Researcher: The target is a type II toxin-antitoxin system HicA family toxin. Its largely helical site mixes greasy side chains with acidic and basic ones, so how does a nanobody cover the former while accommodating the latter?

The target sequence is: MRTRPATPAEVDSWLTVLQQRGHLHHAQSGPDNTWTVQRERHSRPWTLHHPVLAMDWIEELVREIQQENPETRR

The starting nanobody is: QVQLVESGGGLVQPGGSLRLSCVASGFTDDYDYLYLMGWFRQAPGKEREGLSRITSPDSGVTSYSDSVKGRFTISRDNAKNTVYLQMNSLKPEDTAVYYCARALGVSWDPSDVDYWGQGTQVTVSS

Computed backbone of the complex, before any changes:
């Protein structure tokens, strides 16, 4: 039917790439499948719980980046 | 023009191997890292099923469905804009049309796929 739910490694990969590309100020993995993320230098840090919820958050960011840069879909 | 082109399908005996290729062209490089690439398959009378995906060229993290884990390996050649699926220990149940896919980096559900290849037939039969 569908592939397996997101893994911690996939979350780590996405956050690393998004940070390297300048879409996040900070991202860090924590214990028990948590991640602390910060969009901008002045934003409050936010803790994401479980890979599924972390991927939901990442999805929103990725869609936002895509909408701000619609030429990338061509 | 955005395109995904699969190759490498065919007829093989149970226990055999095949290597599928998917060449991607026409995508801009600026935001390629936002997309997953990978493979689905569809057997006659069944729903299209996600098999494997690989993240951006920079990291290359892979994921597999339980049905193929340990037997199939996804990989990527960034210089050729090509994604591969190495299929080992093939079974008759693997008979299907295999599709390359590209999706904005989220769920690996057929309804969320942005681009499909044309499909390549794999038949595993004595």

Modeller: Each replacement is judged against the best design so far. Every effect rests on a prediction of the complex, so structures and outcomes alike are computed, not measured.

Researcher: The first step is V61L, in the binder's CDR2. What happens?

Modeller: It is predicted to bind better and is carried forward. Val61 touches target Ala9, Glu10 and Ser13, whereas leucine keeps only Ser13, so local packing does not explain the gain. Elsewhere, binder Phe27, Tyr35 and Arg102 pick up target Glu71, while binder Leu36 leaves target Trp14 and binder Asp109 loses its salt bridge to target Arg2.

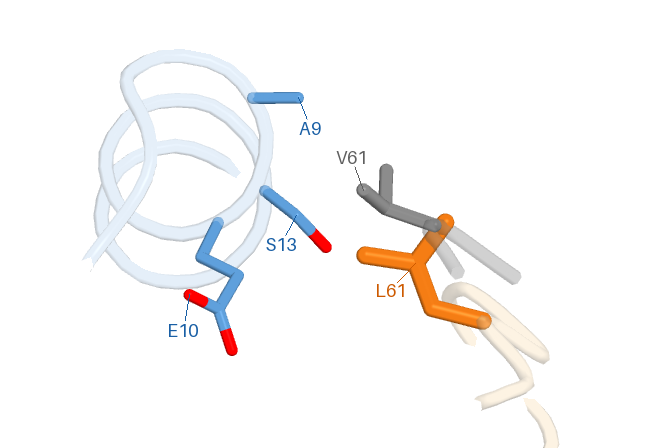
V61L beside target Ala9, Glu10 and Ser13, with the old side chain gray, the new one orange and target residues blue. Dashes in these pictures mark polar contacts in a single prediction; a bond that most other predictions lack is treated as absent in the text.

Researcher: What about D58Y, also in CDR2?

Modeller: The calculation strongly disfavors it. Binder Asp58 forms a salt bridge with target Arg21, and with tyrosine there is no reliable placement of the binder. Losing the charge pair or adding a bulky ring could be responsible.

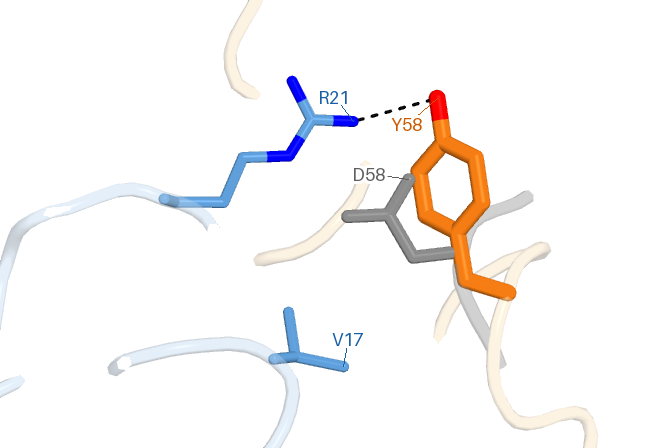
D58Y with target Val17 and Arg21.

Researcher: And G105A, in CDR3?

Modeller: It is predicted to be tolerated, with essentially no change, and is not kept. Gly105 grazes target Trp14 and Val62. Alanine's methyl group rests on Trp14, but binder Ser59 loses its hydrogen bond to target Ser13, perhaps offsetting that gain.

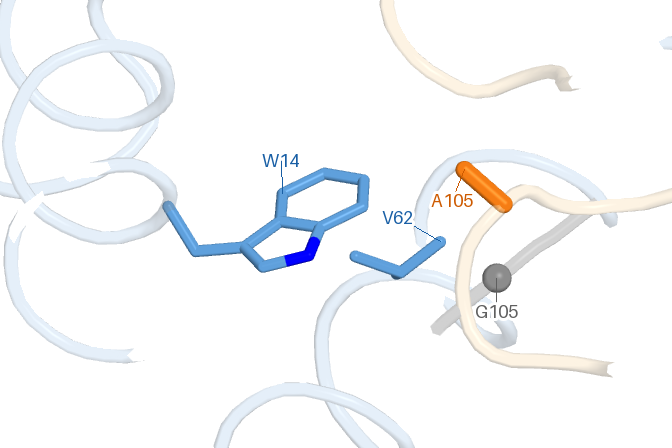
G105A with target Trp14 and Val62.

Researcher: How does D58Y/L61Y fare?

Modeller: It is predicted to bind far worse. The binder gives up the aspartate paired with target Arg21 and the leucine against target Ser13, and its position becomes uncertain. D58Y is already damaging alone in the calculation, so this says little about Tyr61.

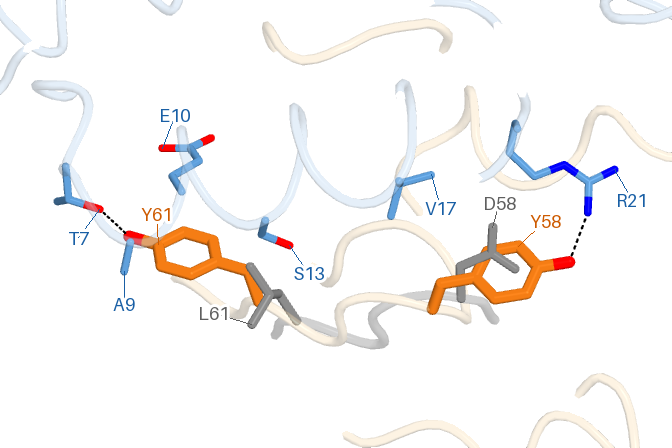
D58Y/L61Y with target Ala9, Glu10, Ser13, Val17 and Arg21.

Researcher: What does Y33L/S59L/V106R/D112Y do, across all three CDRs?

Modeller: The modelled interaction gets much weaker. Beforehand, binder Tyr33 lies against target Val17, Arg21 and His23, and binder Ser59 hydrogen-bonds to target Ser13. Binder Val106 covers target Trp14, Met55 and Glu59, while binder Asp112 skims target Arg63. The variant yields no trustworthy structure, and no single replacement can be blamed.

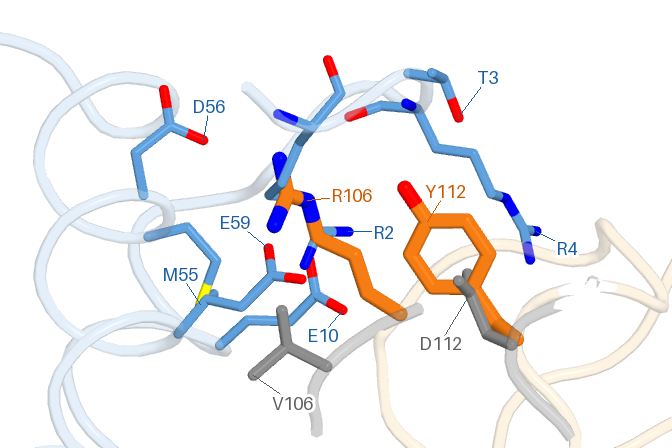
V106R and D112Y, overlaid on the earlier design's pose, with target Arg2, Met55, Asp56 and Glu59.

Researcher: What about L34F, in CDR1?

Modeller: It is predicted to diminish binding sharply. Leu34 nestles against target Val62 and Ile65, and phenylalanine leaves the binding geometry in doubt. Both are hydrophobic, so the rigid, larger ring probably fits this spot poorly.

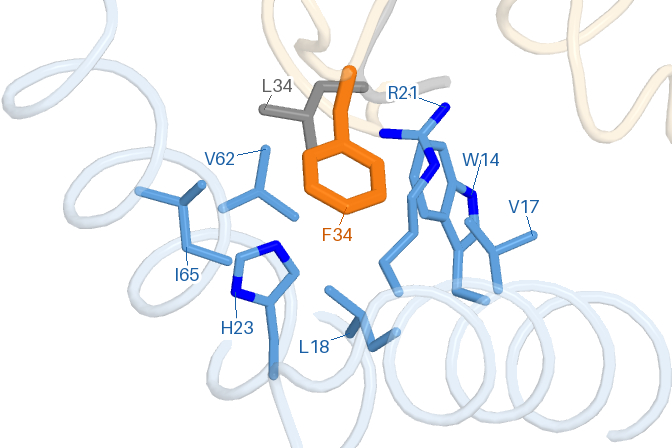
L34F with target Trp14, Leu18, Val62 and Ile65.

Researcher: And S59I/L61Y, both in CDR2?

Modeller: The calculation favors this pair, and it becomes the best design so far. Ile59 trades serine's hydrogen bond to target Ser13 for contact with target Trp14 and Val17, nonpolar partners that suit it. Tyr61 keeps leucine's contact with target Ser13, reaches Ala9 and Glu10 on the same helix, and hydrogen-bonds to the Ala9 backbone. Binder Val106 also gains a backbone hydrogen bond to target Glu59. This step does not separate the two replacements' contributions.

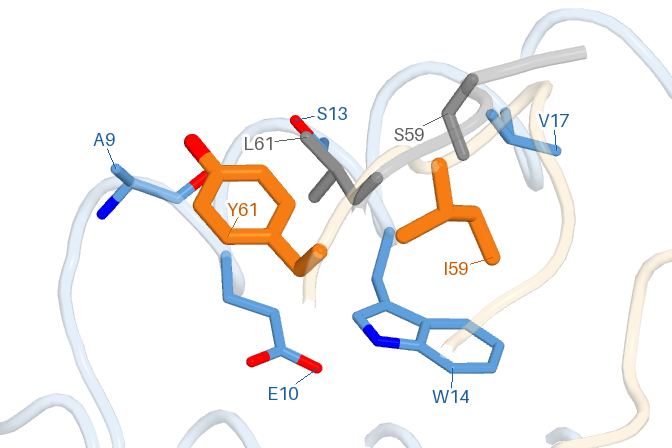
S59I/L61Y with target Ala9, Glu10, Ser13, Trp14 and Val17.

Researcher: What comes of S107R, in CDR3?

Modeller: It is predicted to bind worse and is set aside. Arginine retains serine's backbone hydrogen bond to target Glu59 and adds a salt bridge to target Asp56. However, it also touches target Arg2 and approaches target Arg4, and repulsion between these positive charges may outweigh the new pairing.

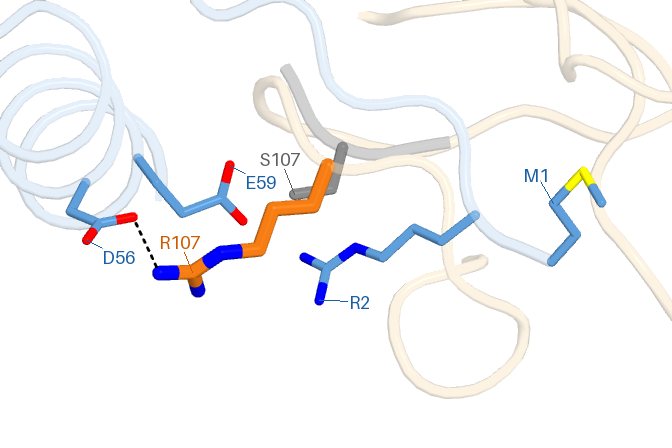
S107R with target Met1, Arg2, Asp56 and Glu59.

Researcher: How about L34V?

Modeller: That is predicted to be very damaging. Leucine's fit against target Val62 and Ile65 gives way to an uncertain complex. Since both smaller valine and larger phenylalanine fare badly, the position seems to need leucine's shape as well as its greasiness.

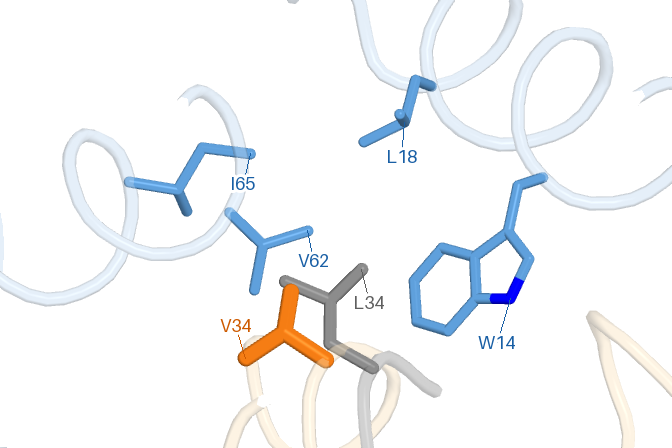
L34V with target Trp14, Leu18, Val62 and Ile65.

Researcher: What happens with Y31H/D58I, in CDR1 and CDR2?

Modeller: The modelled interaction becomes far weaker. Histidine still touches target Ile65, as tyrosine does, and isoleucine keeps aspartate's contact with target Val17. What disappears is the salt bridge to target Arg21. That is a plausible cause, consistent with D58Y, though His31 may contribute.

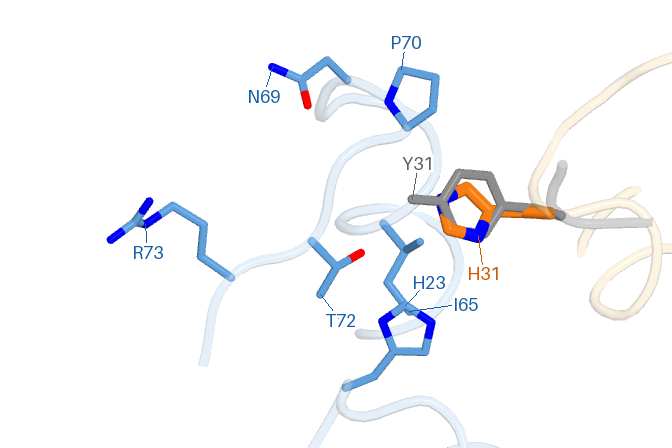
Y31H with target His23, Ile65, Asn69 and Pro70.

Researcher: And Y33P, in CDR1?

Modeller: It is heavily disfavored by the calculation. Tyr33 leans on target Arg21 and hydrogen-bonds to target His23, whereas the proline variant cannot be placed with confidence. Proline lacks both the aromatic ring and the hydroxyl, and may also distort the loop.

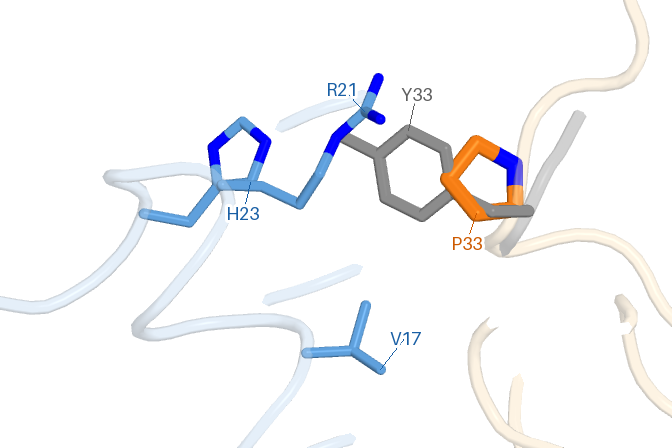
Y33P with target Val17, Arg21 and His23.

Researcher: What does D30T/Y31R/S107R/D109Q do, in CDR1 and CDR3?

Modeller: It is predicted to boost binding, and all four replacements are carried forward. Where Tyr31 rests on target Ile65, Arg31 hydrogen-bonds to that residue's backbone and touches target Pro70. Arg107 keeps the backbone bond to target Glu59 and pairs with target Asp56. Binder position 30 has no lasting contact before or after, and position 109 only brushes the target's N-terminus. Elsewhere, binder Tyr33 gains target Leu18, and binder Leu36 and Thr55 gain target Trp14.

S107R alone is disfavored, but here it no longer shows the close approach to target Arg2 and Arg4. Its effect may depend on its neighbors, and the credit belongs to the combination.

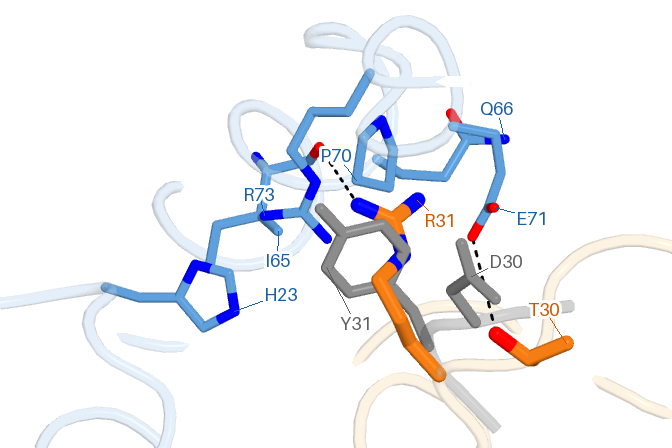
D30T and Y31R with target Ile65, Gln66, Pro70 and Glu71.

Researcher: What about I59S, which restores the starting residue?

Modeller: It is predicted to bind much worse. Serine recovers the hydrogen bond to target Ser13 but gives up target Trp14 and Val17. Binder Asp58 and Leu104 also lose their packing against target Val17 and Arg63, respectively, although binder Arg31 gains target Asn69. This step isolates position 59 and suggests that covering the nonpolar patch is worth more than the hydrogen bond.

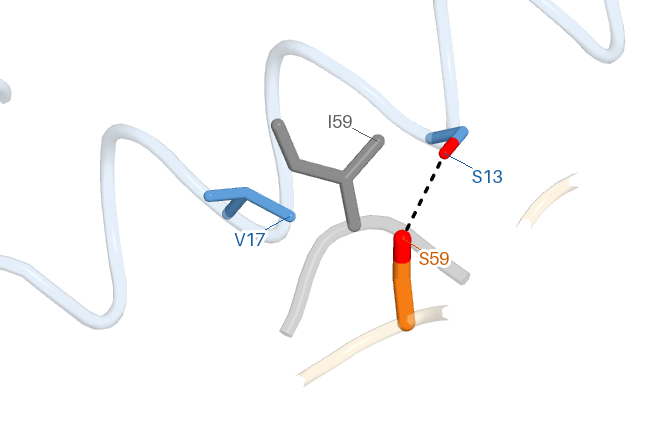
I59S with target Ser13 and Val17, the old binder overlaid on the new pose.

Researcher: How does R31L/Y33F/I59G/V106T fare?

Modeller: The calculation disfavors it by a wide margin. Leu31 touches target Asn69 instead of Ile65 and Pro70. Phe33 loses target Leu18 and the hydrogen bond to target His23, and Gly59 has no side chain to cover target Trp14 and Val17. Thr106 keeps target Trp14 and Met55 and adds a hydrogen bond to target Glu59, while binder Arg107 loses its salt bridge. The loss at position 59 echoes I59S, but the causes are entangled.

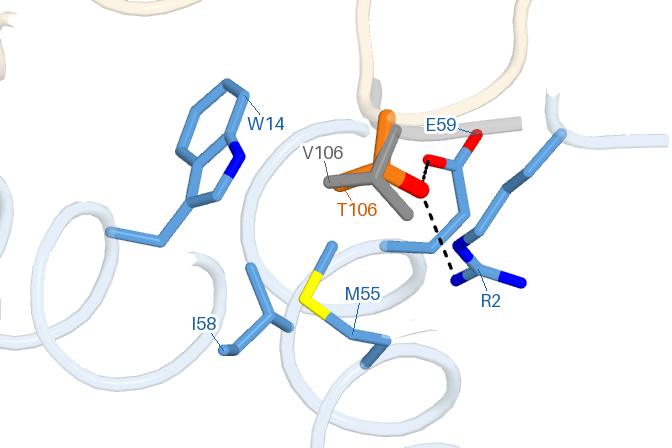
V106T with target Trp14, Met55, Ile58 and Glu59.

Researcher: And L34T/D58G/I59V/Y61T?

Modeller: This set is predicted to diminish binding greatly. It shrinks side chains that meet target Val62 and Ile65, Arg21, Trp14 and Val17, and the helix around Ala9. No dependable arrangement emerges, so lost packing and charge pairing are only a likely explanation.

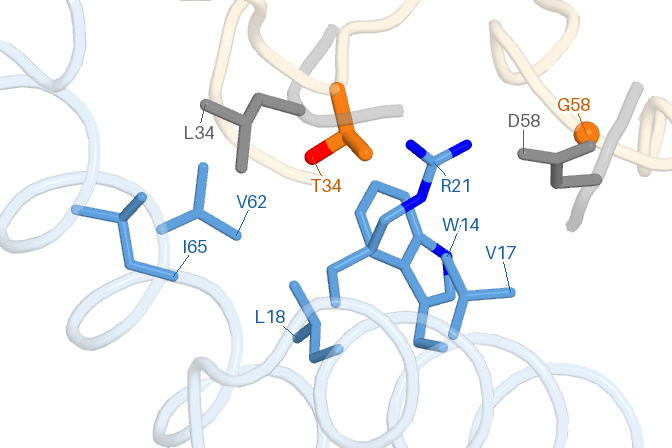
L34T and D58G, overlaid on the earlier design's pose, with target Val17, Arg21, Val62 and Ile65.

Researcher: What comes of R31S/Y33R/D58P/Y61F?

Modeller: The modelled interaction weakens severely. The outgoing residues make polar links to target Ile65, His23, Arg21 and Ala9, respectively, and the new contacts cannot be read reliably. Adding an arginine near target Arg21 while removing its acidic partner could be especially costly.

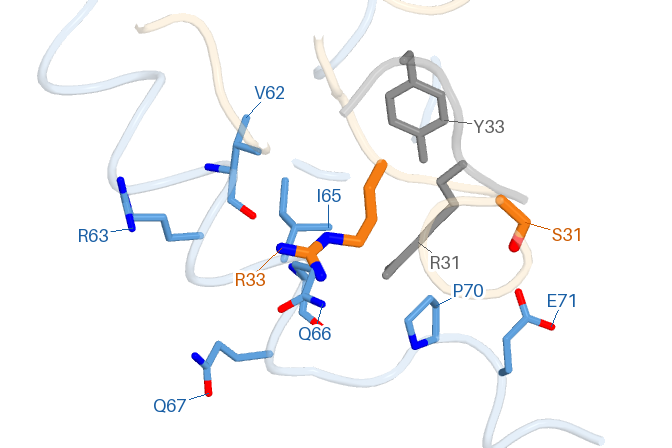
R31S and Y33R, overlaid on the earlier design's pose, with target Val62, Ile65, Gln66 and Pro70.

Researcher: How about Y33H/R107T?

Modeller: It is predicted to be highly damaging. Tyr33 spans target Val17, Leu18, Arg21 and His23, and Arg107 pairs with target Asp56. Histidine offers less nonpolar surface and threonine no charge, but the resulting complex is too uncertain to show which matters.

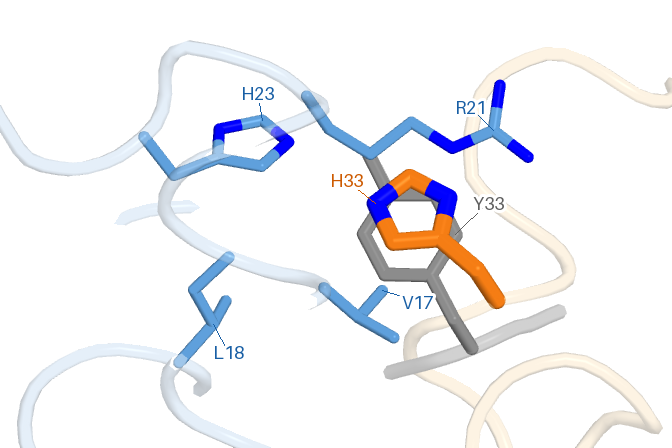
Y33H with target Val17, Leu18, Arg21 and His23.

Researcher: And Y33F/Y35V/I59L/W108Y?

Modeller: It is predicted to bind far worse, and the binder shifts. Phe33 and Leu59 keep their predecessors' packing partners and add target Trp14 and Ser13, respectively, but the hydrogen bond to target His23 is gone. Binder positions 35 and 108 make little contact either way. Binder Leu34 exchanges target Ile65 for Trp14, which also gains a hydrogen bond from binder Tyr61 but loses binder Leu36. Binder Arg53 loses its salt bridge to target Glu10. Mostly conservative replacements can apparently unsettle the wider interface together.

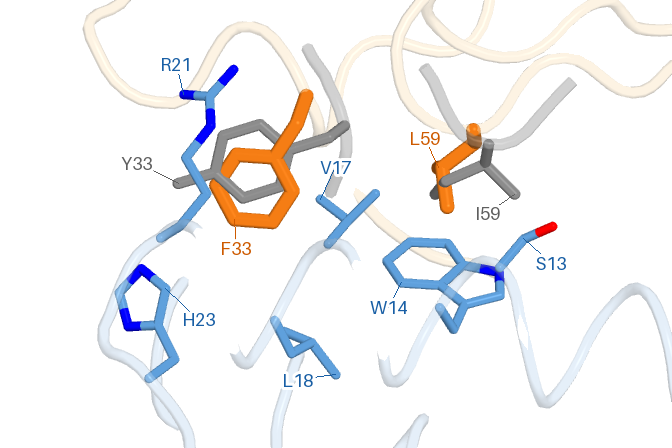
Y33F and I59L with target Ser13, Trp14, Val17, Leu18, Arg21 and His23.

Researcher: Which design is best overall?

Modeller: The one carrying D30T/Y31R/S59I/V61Y/S107R/D109Q relative to the start. It is predicted to bind far better than the starting nanobody, and its interface is modelled with confidence.

Its sequence is: QVQLVESGGGLVQPGGSLRLSCVASGFTDTRDYLYLMGWFRQAPGKEREGLSRITSPDIGYTSYSDSVKGRFTISRDNAKNTVYLQMNSLKPEDTAVYYCARALGVRWQPSDVDYWGQGTQVTVSS

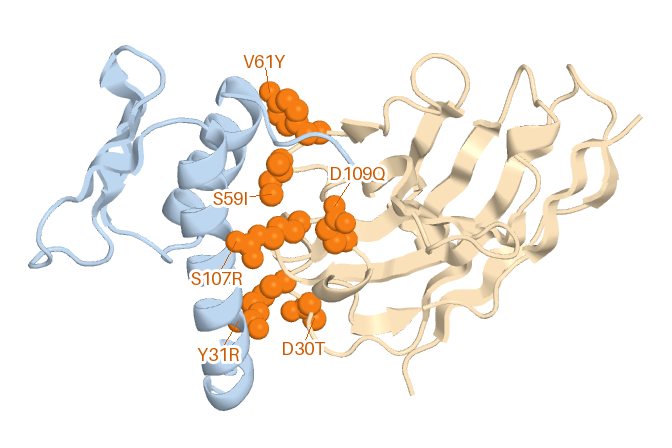
The whole final complex, with the target pale blue, the binder pale orange and side chains that differ from the start as orange spheres.

Researcher: What does this target want from a binder?

Modeller: The predictions favor closely fitted hydrophobic side chains: Leu34 against target Val62 and Ile65, and Ile59 against target Trp14 and Val17. Beside them, they favor tyrosine at binder position 33, combining broad packing with a hydrogen bond to target His23, and an acid at 58 facing target Arg21. Single replacements support all four choices.

The evidence is less direct for binder Tyr61 along the helix at target Ala9, binder Val106 over target Trp14 and Met55, and binder Arg31 at the backbone of target Ile65. Binder Arg107, paired with target Asp56, is favored only in combination.

The predictions argue against resizing binder Leu34, removing the charge at 58, returning to a small polar residue at 59, replacing Tyr33, or bringing positive charge close to target Arg2 and Arg4.